# A nanobody against a DUF1902 domain-containing protein

The starting design is a nanobody that sits against a helix and a neighbouring loop of its target, a DUF1902 domain-containing protein from Taylorella. All structures and binding outcomes here come from computation, not measurement.

Target sequence: MLGYRIGLPFWKSFAKLGIPLSLRIIIKHDEEANVYYATSPDLKSLIVESDTIENLLKEIELVIEDLLEVFIAKAHTIANPKIMFPSKSISI

Starting design: QLQLVESGGGLVQAGGSMRLSCAASGTFSIIGMGWHRQAPGKQRELVAKIYDGNPKYDDSVKGRFTISRDNTKNTVYLQMNSLKVEDTAVYYCAAFVTGERIGLYWGQGTQVTVSS

Here is the predicted structure of the unmutated complex.
């Protein structure tokens, strides 16, 4: 998926013009709490948690939809999540 | 840190009315609030949400349900009229927050049962 990355210069203006956006997502598993959580290097305050990866992805979509609707008046675009995997190890 | 407490659910006959309330407490910057519902065996779905006094509704509830928010008390309401058996579900309050954290917070849910 291609898109202008959220957090780059003028990304809000590009969203208003209808240019597709992207958002990098890092998924981690807290084994002790048995929850999955997601953060973003492009949106540092973003924290989403869920009991399954399926529900986590759904919640990420809801947050992105709300973010675009509330913060970028007249946005005519979407933001595509790009799931990143840590380089050291991934057990999914 | 942020706690959402739903109230007002219960049993009601088809054609009846019910009002749900959800109060938010804790340290937070709440931008918008809303209601989702989940029927047995189904995925949770949006019912209504409101940002800055601008409500949005799922098509299945338009004209029957009304969402409103009292910003001074961080409380959202859902007035449900002309209830149908198909409206039977657990209703969850949601809050979209920003500031220190960007994300969604959920209540524990309140059961709404519509009997024929």
């Amino acid at each position: 998926m291609l898109g202008y990355r959220i957090g780059l210069p003028f990304w809000k203006s590009f969203a208003k013009l209808g240019i597709p956006l992207s958002l990098r997502i890092i998924i981690k598993h807290d084994e002790e709490a048995n929850v999955y959580y997601a953060t973003s290097p492009d949106l540092k305050s973003l924290i989403v948690e869920s009991d399954t990866i399926e529900n986590l992805l759904k919640e990420i979509e809801l947050v992105i939809e709300d973010l675009l609707e509330v913060f970028i008046a007249k946005a005519h675009t979407i933001a595509n999540p790009k799931i990143m995997f840590p380089s050291k190890s991934i057990s999914i | 840190q942020l706690q959402l407490v739903e109230s007002g659910g219960g049993l009601v006959q088809a054609g009846g009315s019910m009002r749900l309330s959800c109060a938010a407490s804790g340290t937070f910057s709440i931008i918008g609030m809303g209601w989702h519902r989940q029927a047995p065996g189904k995925q949770r779905e949006l019912v209504a949400k409101i940002y800055d006094g601008n409500p949005k509704y799922d098509d299945s509830v338009k004209g029957r349900f009304t969402i409103s928010r009292d910003n001074t008390k961080n409380t959202v309401y859902l007035q449900m009229n002309s209830l149908k058996v198909e409206d039977t579900a657990v209703y969850y309050c949601a809050a979209f927050v920003t500031g220190e954290r960007i994300g969604l917070y959920w209540g524990q849910g309140t059961q709404v049962t519509v009997s024929s």

Numbering is sequential along each chain and follows no antibody scheme. From the binder's CDR3 loop, Phe96 and Leu104 rest on the target helix, while Ile102 forms backbone hydrogen bonds with target Ser45 and Ile47 in the loop. From CDR2, Lys49 and Lys56 form salt bridges with target Asp66 and Glu69, respectively. Ile31 in CDR1 and Trp106 in the framework also touch the helix.

Each step makes several replacements in the best design so far and is compared with that design.

## Step 1

The predicted effect of K49R, F96I and G103I on affinity is strongly detrimental. Beforehand, binder Lys49 pairs with target Asp66, Phe96 covers target Asp66, Leu67 and Val70, and Gly103 grazes target Ile47 and Val63. The variant cannot be placed reliably, so lost ring contact and crowding at 103 are only possible causes.

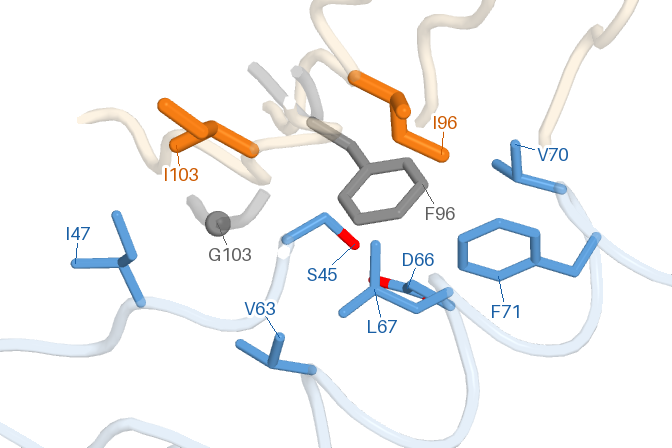
F96I and G103I are shown near target Ile47, Val63, Leu67 and Val70, with old side chains gray, new ones orange and target residues blue. The close-ups each come from a single predicted structure, whose polar contacts are dashed; only those that persist from model to model count as bonds in the text.

## Step 2

Assuming the binder acquires F96I, T98I and L104N, the complex is expected to be less stable. Besides removing the ring at 96, this alters Thr98, which meets target Phe71, and Leu104, which lies on target Leu62 and Val63. No dependable pose emerges, but a short, polar asparagine seems ill suited to that hydrophobic pair.

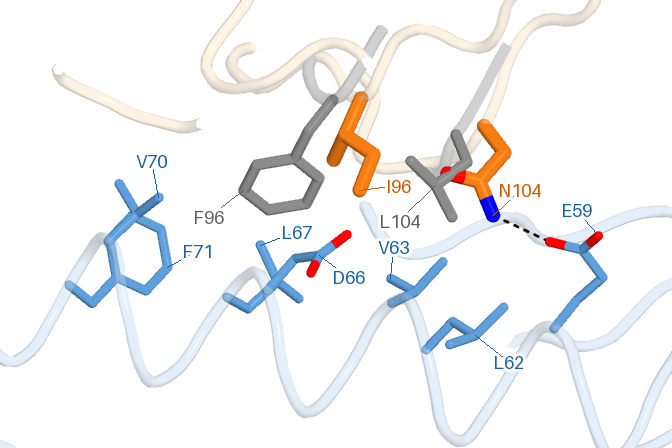
F96I and L104N are shown with target Leu62, Val63, Leu67 and Val70.

## Step 3

With K49L, K56Y, E100T and L104H, the binder is predicted to hold the target far more loosely. The original lysines pair with target Asp66 and Glu69, and Leu104 covers target Leu62 and Val63, whereas Glu100 only brushes target Ser45. The new contacts are uncertain, but neither leucine nor tyrosine can supply a lysine's positive charge.

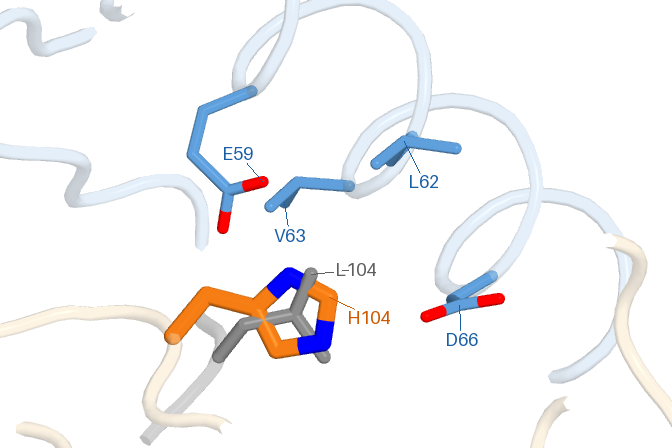
L104H appears beside target Glu59, Leu62, Val63 and Asp66.

## Step 4

For I31N, Y51F, G103P and L104S, the computed effect on affinity is very unfavorable. Binder Ile31, on target Val70, and Leu104 both give way to polar residues, while Tyr51 loses the hydroxyl that can bond to target Asp66. Proline may also distort CDR3 beside its backbone pairing, although there is no trustworthy pose to confirm this.

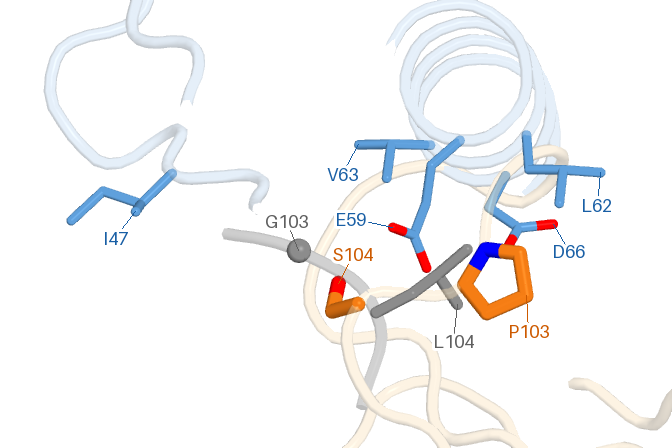
L104S and G103P are laid onto the earlier design's pose, near target Ile47, Leu62 and Val63.

## Step 5

If the binder takes on I31P, Y51R and K56R, the modelled complex is more stable. Pro31 keeps isoleucine's contact with target Val70, and Arg56 keeps the salt bridge to target Glu69. Arg51 gives up tyrosine's contacts with target Asp66, but stays against target Glu69 and Val70 and hydrogen bonds to the Glu69 backbone.

Extra positive charge beside an acidic helix may help, though no single replacement can be credited. All three are carried forward.

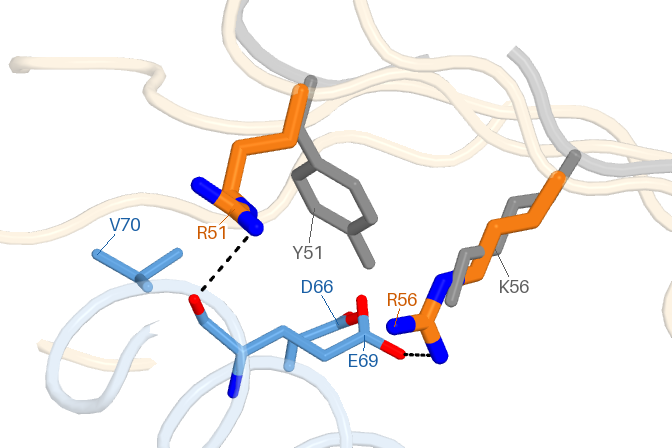
Y51R and K56R are shown with target Asp66, Glu69 and Val70.

## Step 6

As for K49R, I102A and L104Y, the prediction is much looser binding. In the best design so far, Lys49 reaches target Glu65, Asp66 and Glu69, and the Ile102 side chain rests on target Ser45 and Leu46. Alanine would cover less of that loop, and tyrosine may fit poorly on target Leu62 and Val63, but the variant's position is unresolved.

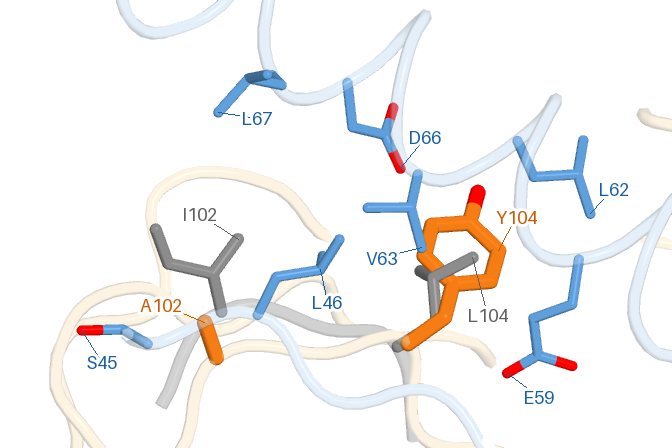
I102A and L104Y are overlaid on the earlier pose, with target Ser45, Leu46, Leu62 and Val63.

## Step 7

The expected effect of F96N, E100N, R101V and I102F on affinity is severely detrimental. Both parts of the site are involved: binder Phe96 lies on the helix, while Arg101 meets target Ile47 and Ile102 meets target Ser45 and Leu46. Without a reliable new pose, lost hydrophobic contact at 96 and excess bulk at 102 remain conjectures.

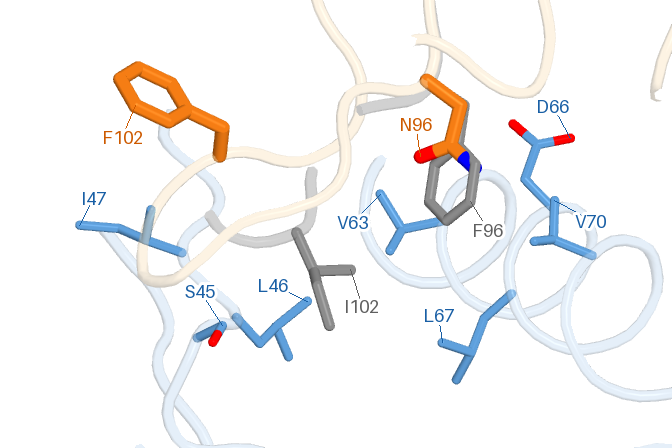
I102F and F96N are laid onto the earlier pose, beside target Ser45, Leu46, Leu67 and Val70.

## Step 8

Given P31A, G32I and R56K, the complex is predicted to be more stable. Binder Gly32 has no lasting contact, whereas Ile32 lies against target Asp66 and Val70. Ala31 still touches Val70. The restored Lys56 only skims target Glu69, and Arg51 trades its bond to that residue's backbone for a salt bridge. Binder Lys49 loses its pairing with target Glu65.

Filling unused space at 32 is a plausible source of the gain, though it is not tested alone. This variant becomes the best design so far.

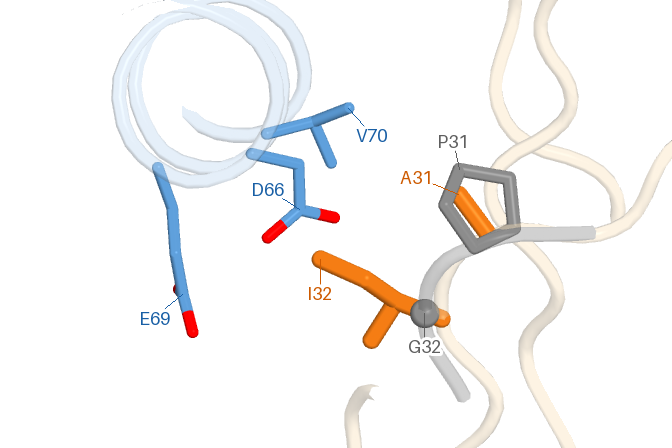
G32I and P31A appear with target Asp66, Glu69 and Val70.

## Step 9

With A31Y, F96L and R101N, modelled binding is far looser. Before the change, binder Ala31 touches target Val70, Phe96 spans target Val63, Asp66, Leu67 and Val70, and Arg101 scarcely meets the target loop. Tyrosine could crowd the helix and leucine could underfill the ring's place, but the new arrangement is too uncertain to tell.

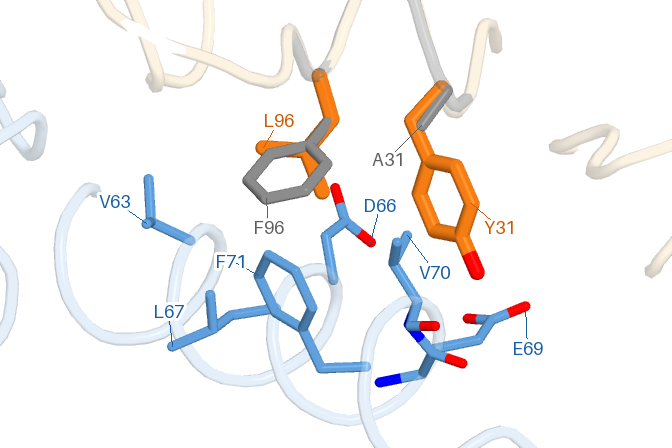
F96L and A31Y are superimposed on the earlier pose, near target Val63, Leu67 and Val70.

## Step 10

The predicted effect of R51L, V97T, E100D and L104R on affinity is beneficial. Arg104 keeps leucine's contacts with target Leu62 and Val63 and adds salt bridges to target Glu59 and Asp66. Its hydrocarbon stem and charged tip appear well matched to a hydrophobic patch flanked by acids.

Leu51 loses the salt bridge to target Glu69 but still lies against that residue and Val70. Position 97 stays clear of the target, and position 100 still just grazes target Ser45. Elsewhere, binder Gly99 gains a backbone hydrogen bond to Ser45, while binder His36 and Ile102 lose touch with target Leu62 and Phe71, respectively. The gain belongs to the group, and all four replacements are carried forward.

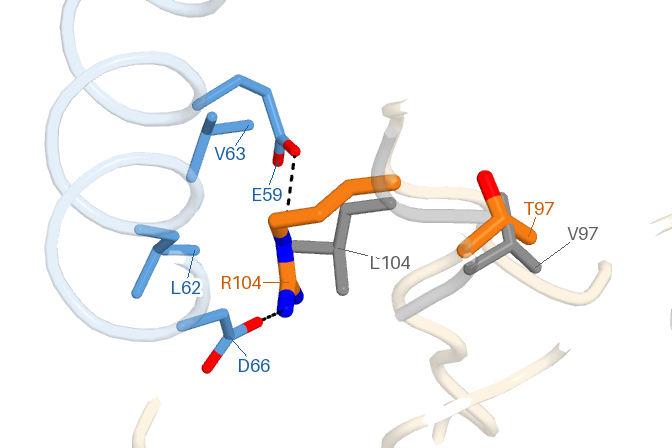
L104R and V97T are shown with target Glu59, Leu62, Val63 and Asp66.

## Step 11

Assuming the binder acquires F96I, T98W and G103F, the computed complex is far less stable. Ile96 touches target Asp66 but loses the ring's hold on Leu67 and Val70. Trp98 meets target Val70 in place of Phe71, and Phe103 makes no more than glycine's glancing contact with target Ile47. The binder shifts, and its Ala31, Gly99 and Arg101 lose contacts, suggesting that the reshaped CDR3 seats poorly.

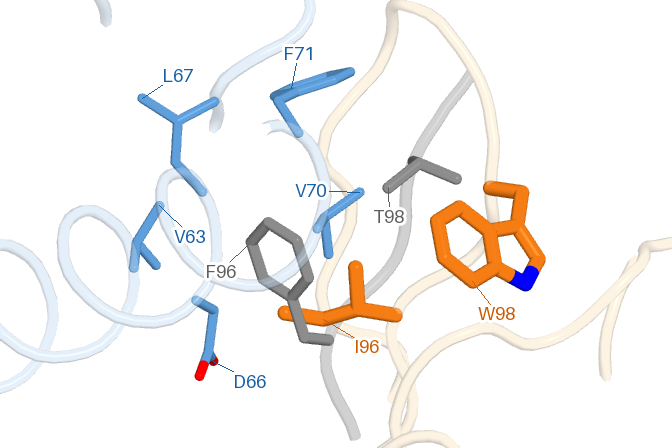
F96I and T98W appear near target Asp66, Leu67, Val70 and Phe71.

## Step 12

For L51F, G99D and I102L, the prediction is a much looser hold on the target. Phe51 keeps the contacts with target Glu69 and Val70. Leu102 preserves the backbone pairing and also reaches target Leu43 and Phe71. However, Asp99 loses glycine's hydrogen bond to target Ser45, and Arg104 leaves target Val63. The loop may need glycine's flexibility, but the contacts do not fully explain so large a drop.

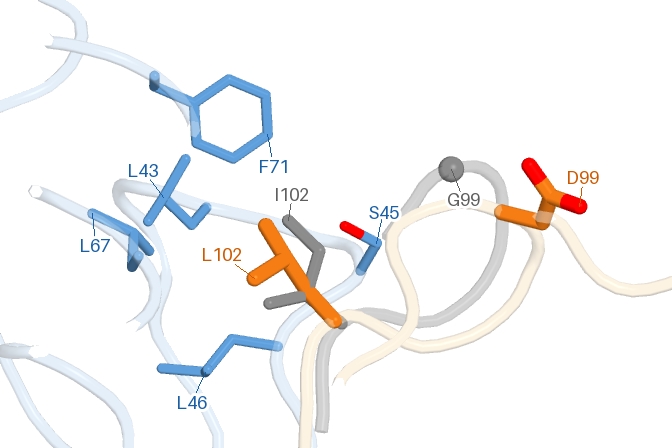
I102L and G99D are shown with target Leu43, Ser45, Leu46 and Phe71.

## Step 13

The modelled effect of I32N, I102P, G103D and R104G on affinity is highly detrimental. Glycine removes the side chain bridging target Glu59 and Asp66, and asparagine replaces a hydrophobic partner of target Val70. Proline lacks a backbone amide hydrogen, so it probably disrupts pairing with the target loop. These are chemical inferences, since no convincing pose is found.

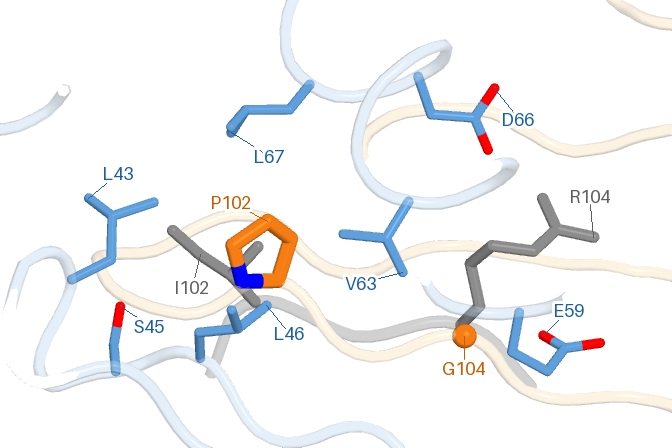
I102P and R104G are laid onto the earlier pose, with target Ser45, Leu46, Glu59 and Asp66.

## Step 14

Should the binder acquire F96Y, I102R and R104K, the complex is expected to be much less stable. The replacements add a hydroxyl to the ring that lies on target Leu67 and Val70, and a charge where isoleucine meets target Leu46. Lysine keeps the charge at 104 but may span target Glu59 and Asp66 less well than arginine. The resulting contacts cannot be assigned with confidence.

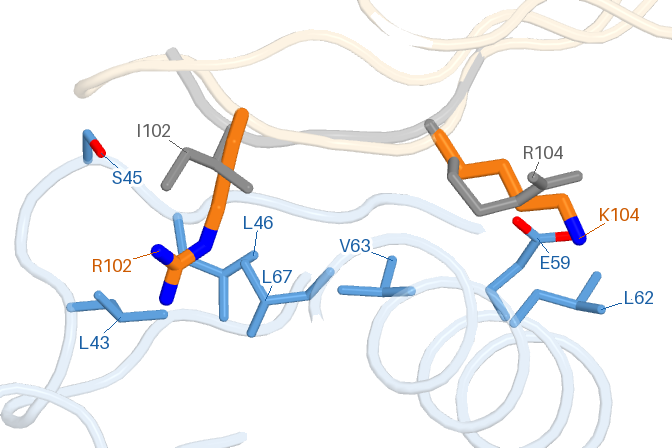
I102R and R104K are overlaid on the earlier pose, near target Leu46, Glu59, Leu62 and Val63.

## Step 15

Carrying I32R, K49E, F96V and G99S, the binder is predicted to bind far more loosely. Lys49 pairs with target Asp66 and Glu69, which would probably repel a glutamate. The hydrophobic contacts of binder Ile32 and Phe96 around target Val70 are also at risk, as is Gly99's bond to target Ser45. No reliable pose distinguishes these possibilities.

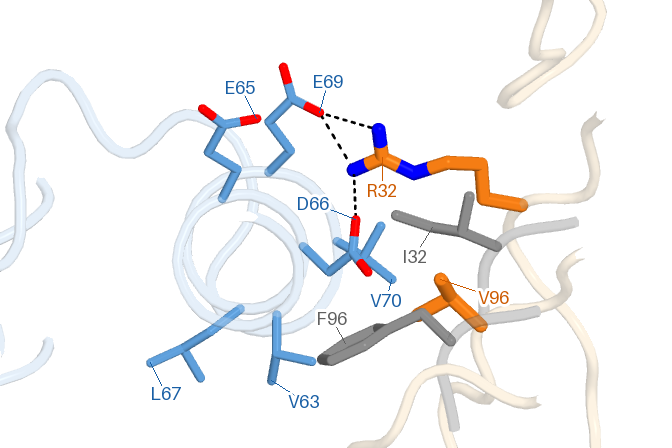
I32R and F96V appear with target Asp66, Leu67, Glu69 and Val70.

## Step 16

The computed effect of F96L, T97V, T98V and R104L on affinity is detrimental. Leu96 keeps target Asp66 and Leu67 but misses Val70, and Val98 loses target Phe71. Leu104 still covers target Leu62 and Val63, without arginine's salt bridges, and Arg101 leaves target Ile47. Gains elsewhere, including a hydrogen bond from binder Gln43 to target Lys58, apparently do not compensate.

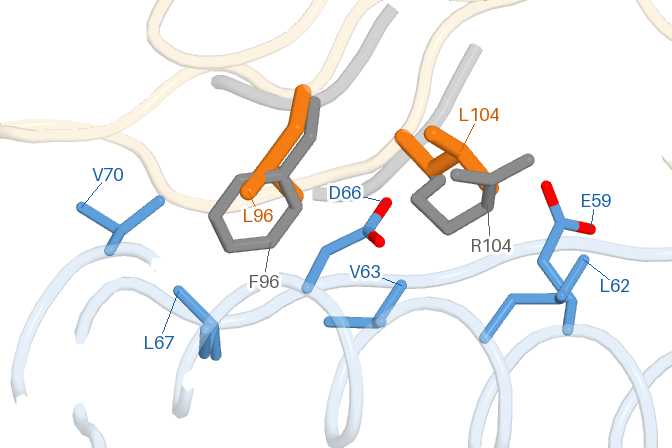
R104L and F96L are shown beside target Glu59, Leu62, Asp66 and Val70.

## Step 17

If the binder takes on L51Y, F96Y and R104S, the predicted complex is far less stable. Both tyrosines retain their predecessors' contacts, and Tyr96 also meets target Val63. Ser104, however, hardly reaches the helix and forms no salt bridges, making it the likeliest cause. Target Phe71 also exchanges its contact with binder Thr98 for one with Ile102.

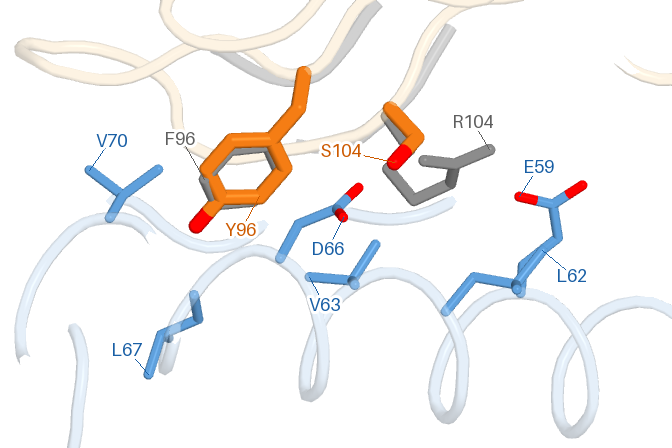
F96Y and R104S appear with target Glu59, Val63, Asp66 and Leu67.

## Step 18

As for F96I, I102L and R104K, binding is expected to be much looser. The replacements preserve hydrophobicity or charge, yet they reshape the side chains facing target Leu67 and Val70, Ser45 and Leu46, and Glu59 and Asp66, respectively. Shape therefore seems to matter, although the variant cannot be positioned well enough to say where.

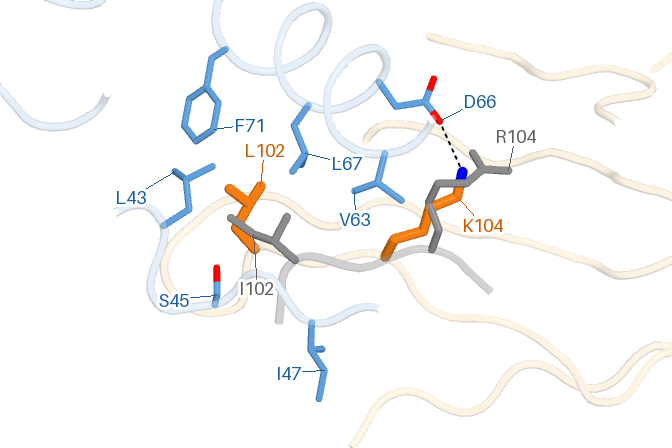
I102L and R104K are shown near target Ser45, Ile47, Val63 and Asp66.

## Step 19

The expected effect of I32N, L51F and I102T on affinity is unfavorable. Asn32 only brushes target Asp66 and Glu69, losing isoleucine's contact with Val70, while Phe51 keeps leucine's partners. Thr102 retains the backbone pairing and adds a hydrogen bond to target Ser45, but Gly99 loses its own bond there. Reduced hydrophobic contact may account for the decline.

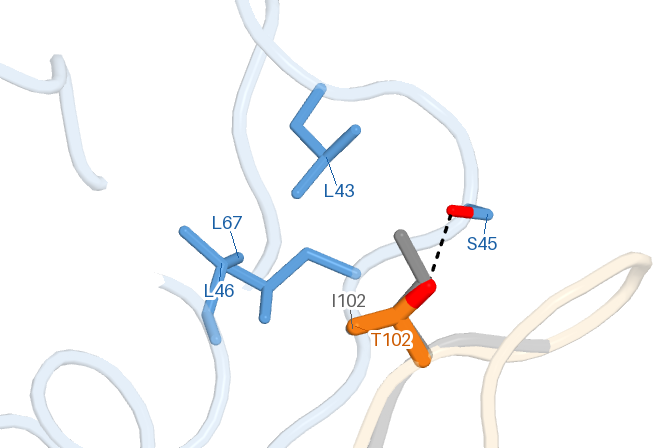
I102T appears with target Leu43, Ser45, Leu46 and Leu67.

## The final design

The best design overall comes from step 10 and differs from the start by I31A, G32I, Y51L, V97T, E100D and L104R. It is predicted to bind far better than the starting design, and its interface is modelled with moderate confidence.

Final design: QLQLVESGGGLVQAGGSMRLSCAASGTFSIAIMGWHRQAPGKQRELVAKILDGNPKYDDSVKGRFTISRDNTKNTVYLQMNSLKVEDTAVYYCAAFTTGDRIGRYWGQGTQVTVSS

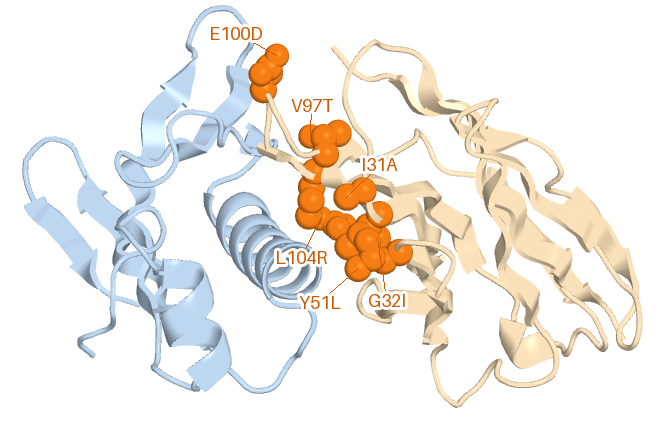
The whole final complex is shown with the target pale blue, the binder pale orange and the side chains that differ from the start as orange spheres.

## What this target wants from a binder

The predictions favor a binder that covers the helix's hydrophobic face, pairs with its acids and hydrogen bonds to the adjacent loop. Because replacements always come in groups, each preference is an inference.

On the helix, they favor phenylalanine at binder position 96, over target Leu67 and Val70, supported by a small residue at 31, isoleucine at 32 and threonine at 98. Position 51 keeps its contacts with varied side chains, with leucine in the best design. Arginine at 104 combines contact on target Leu62 and Val63 with salt bridges to Glu59 and Asp66. Binder Lys49 and Lys56 supply further positive charge, and Trp106 hydrogen bonds to target Glu59. At the target loop, the favored arrangement is binder Ile102 with its backbone pairing intact and glycines at 99 and 103.

The predictions disfavor variants that remove or reverse the charge at 49, put short polar residues at 32 or 104, or introduce proline at 102 or 103. Even conservative replacements at 96, 102 and 104 deserve caution, since matching the favored residue's charge or hydrophobicity does not appear to be enough.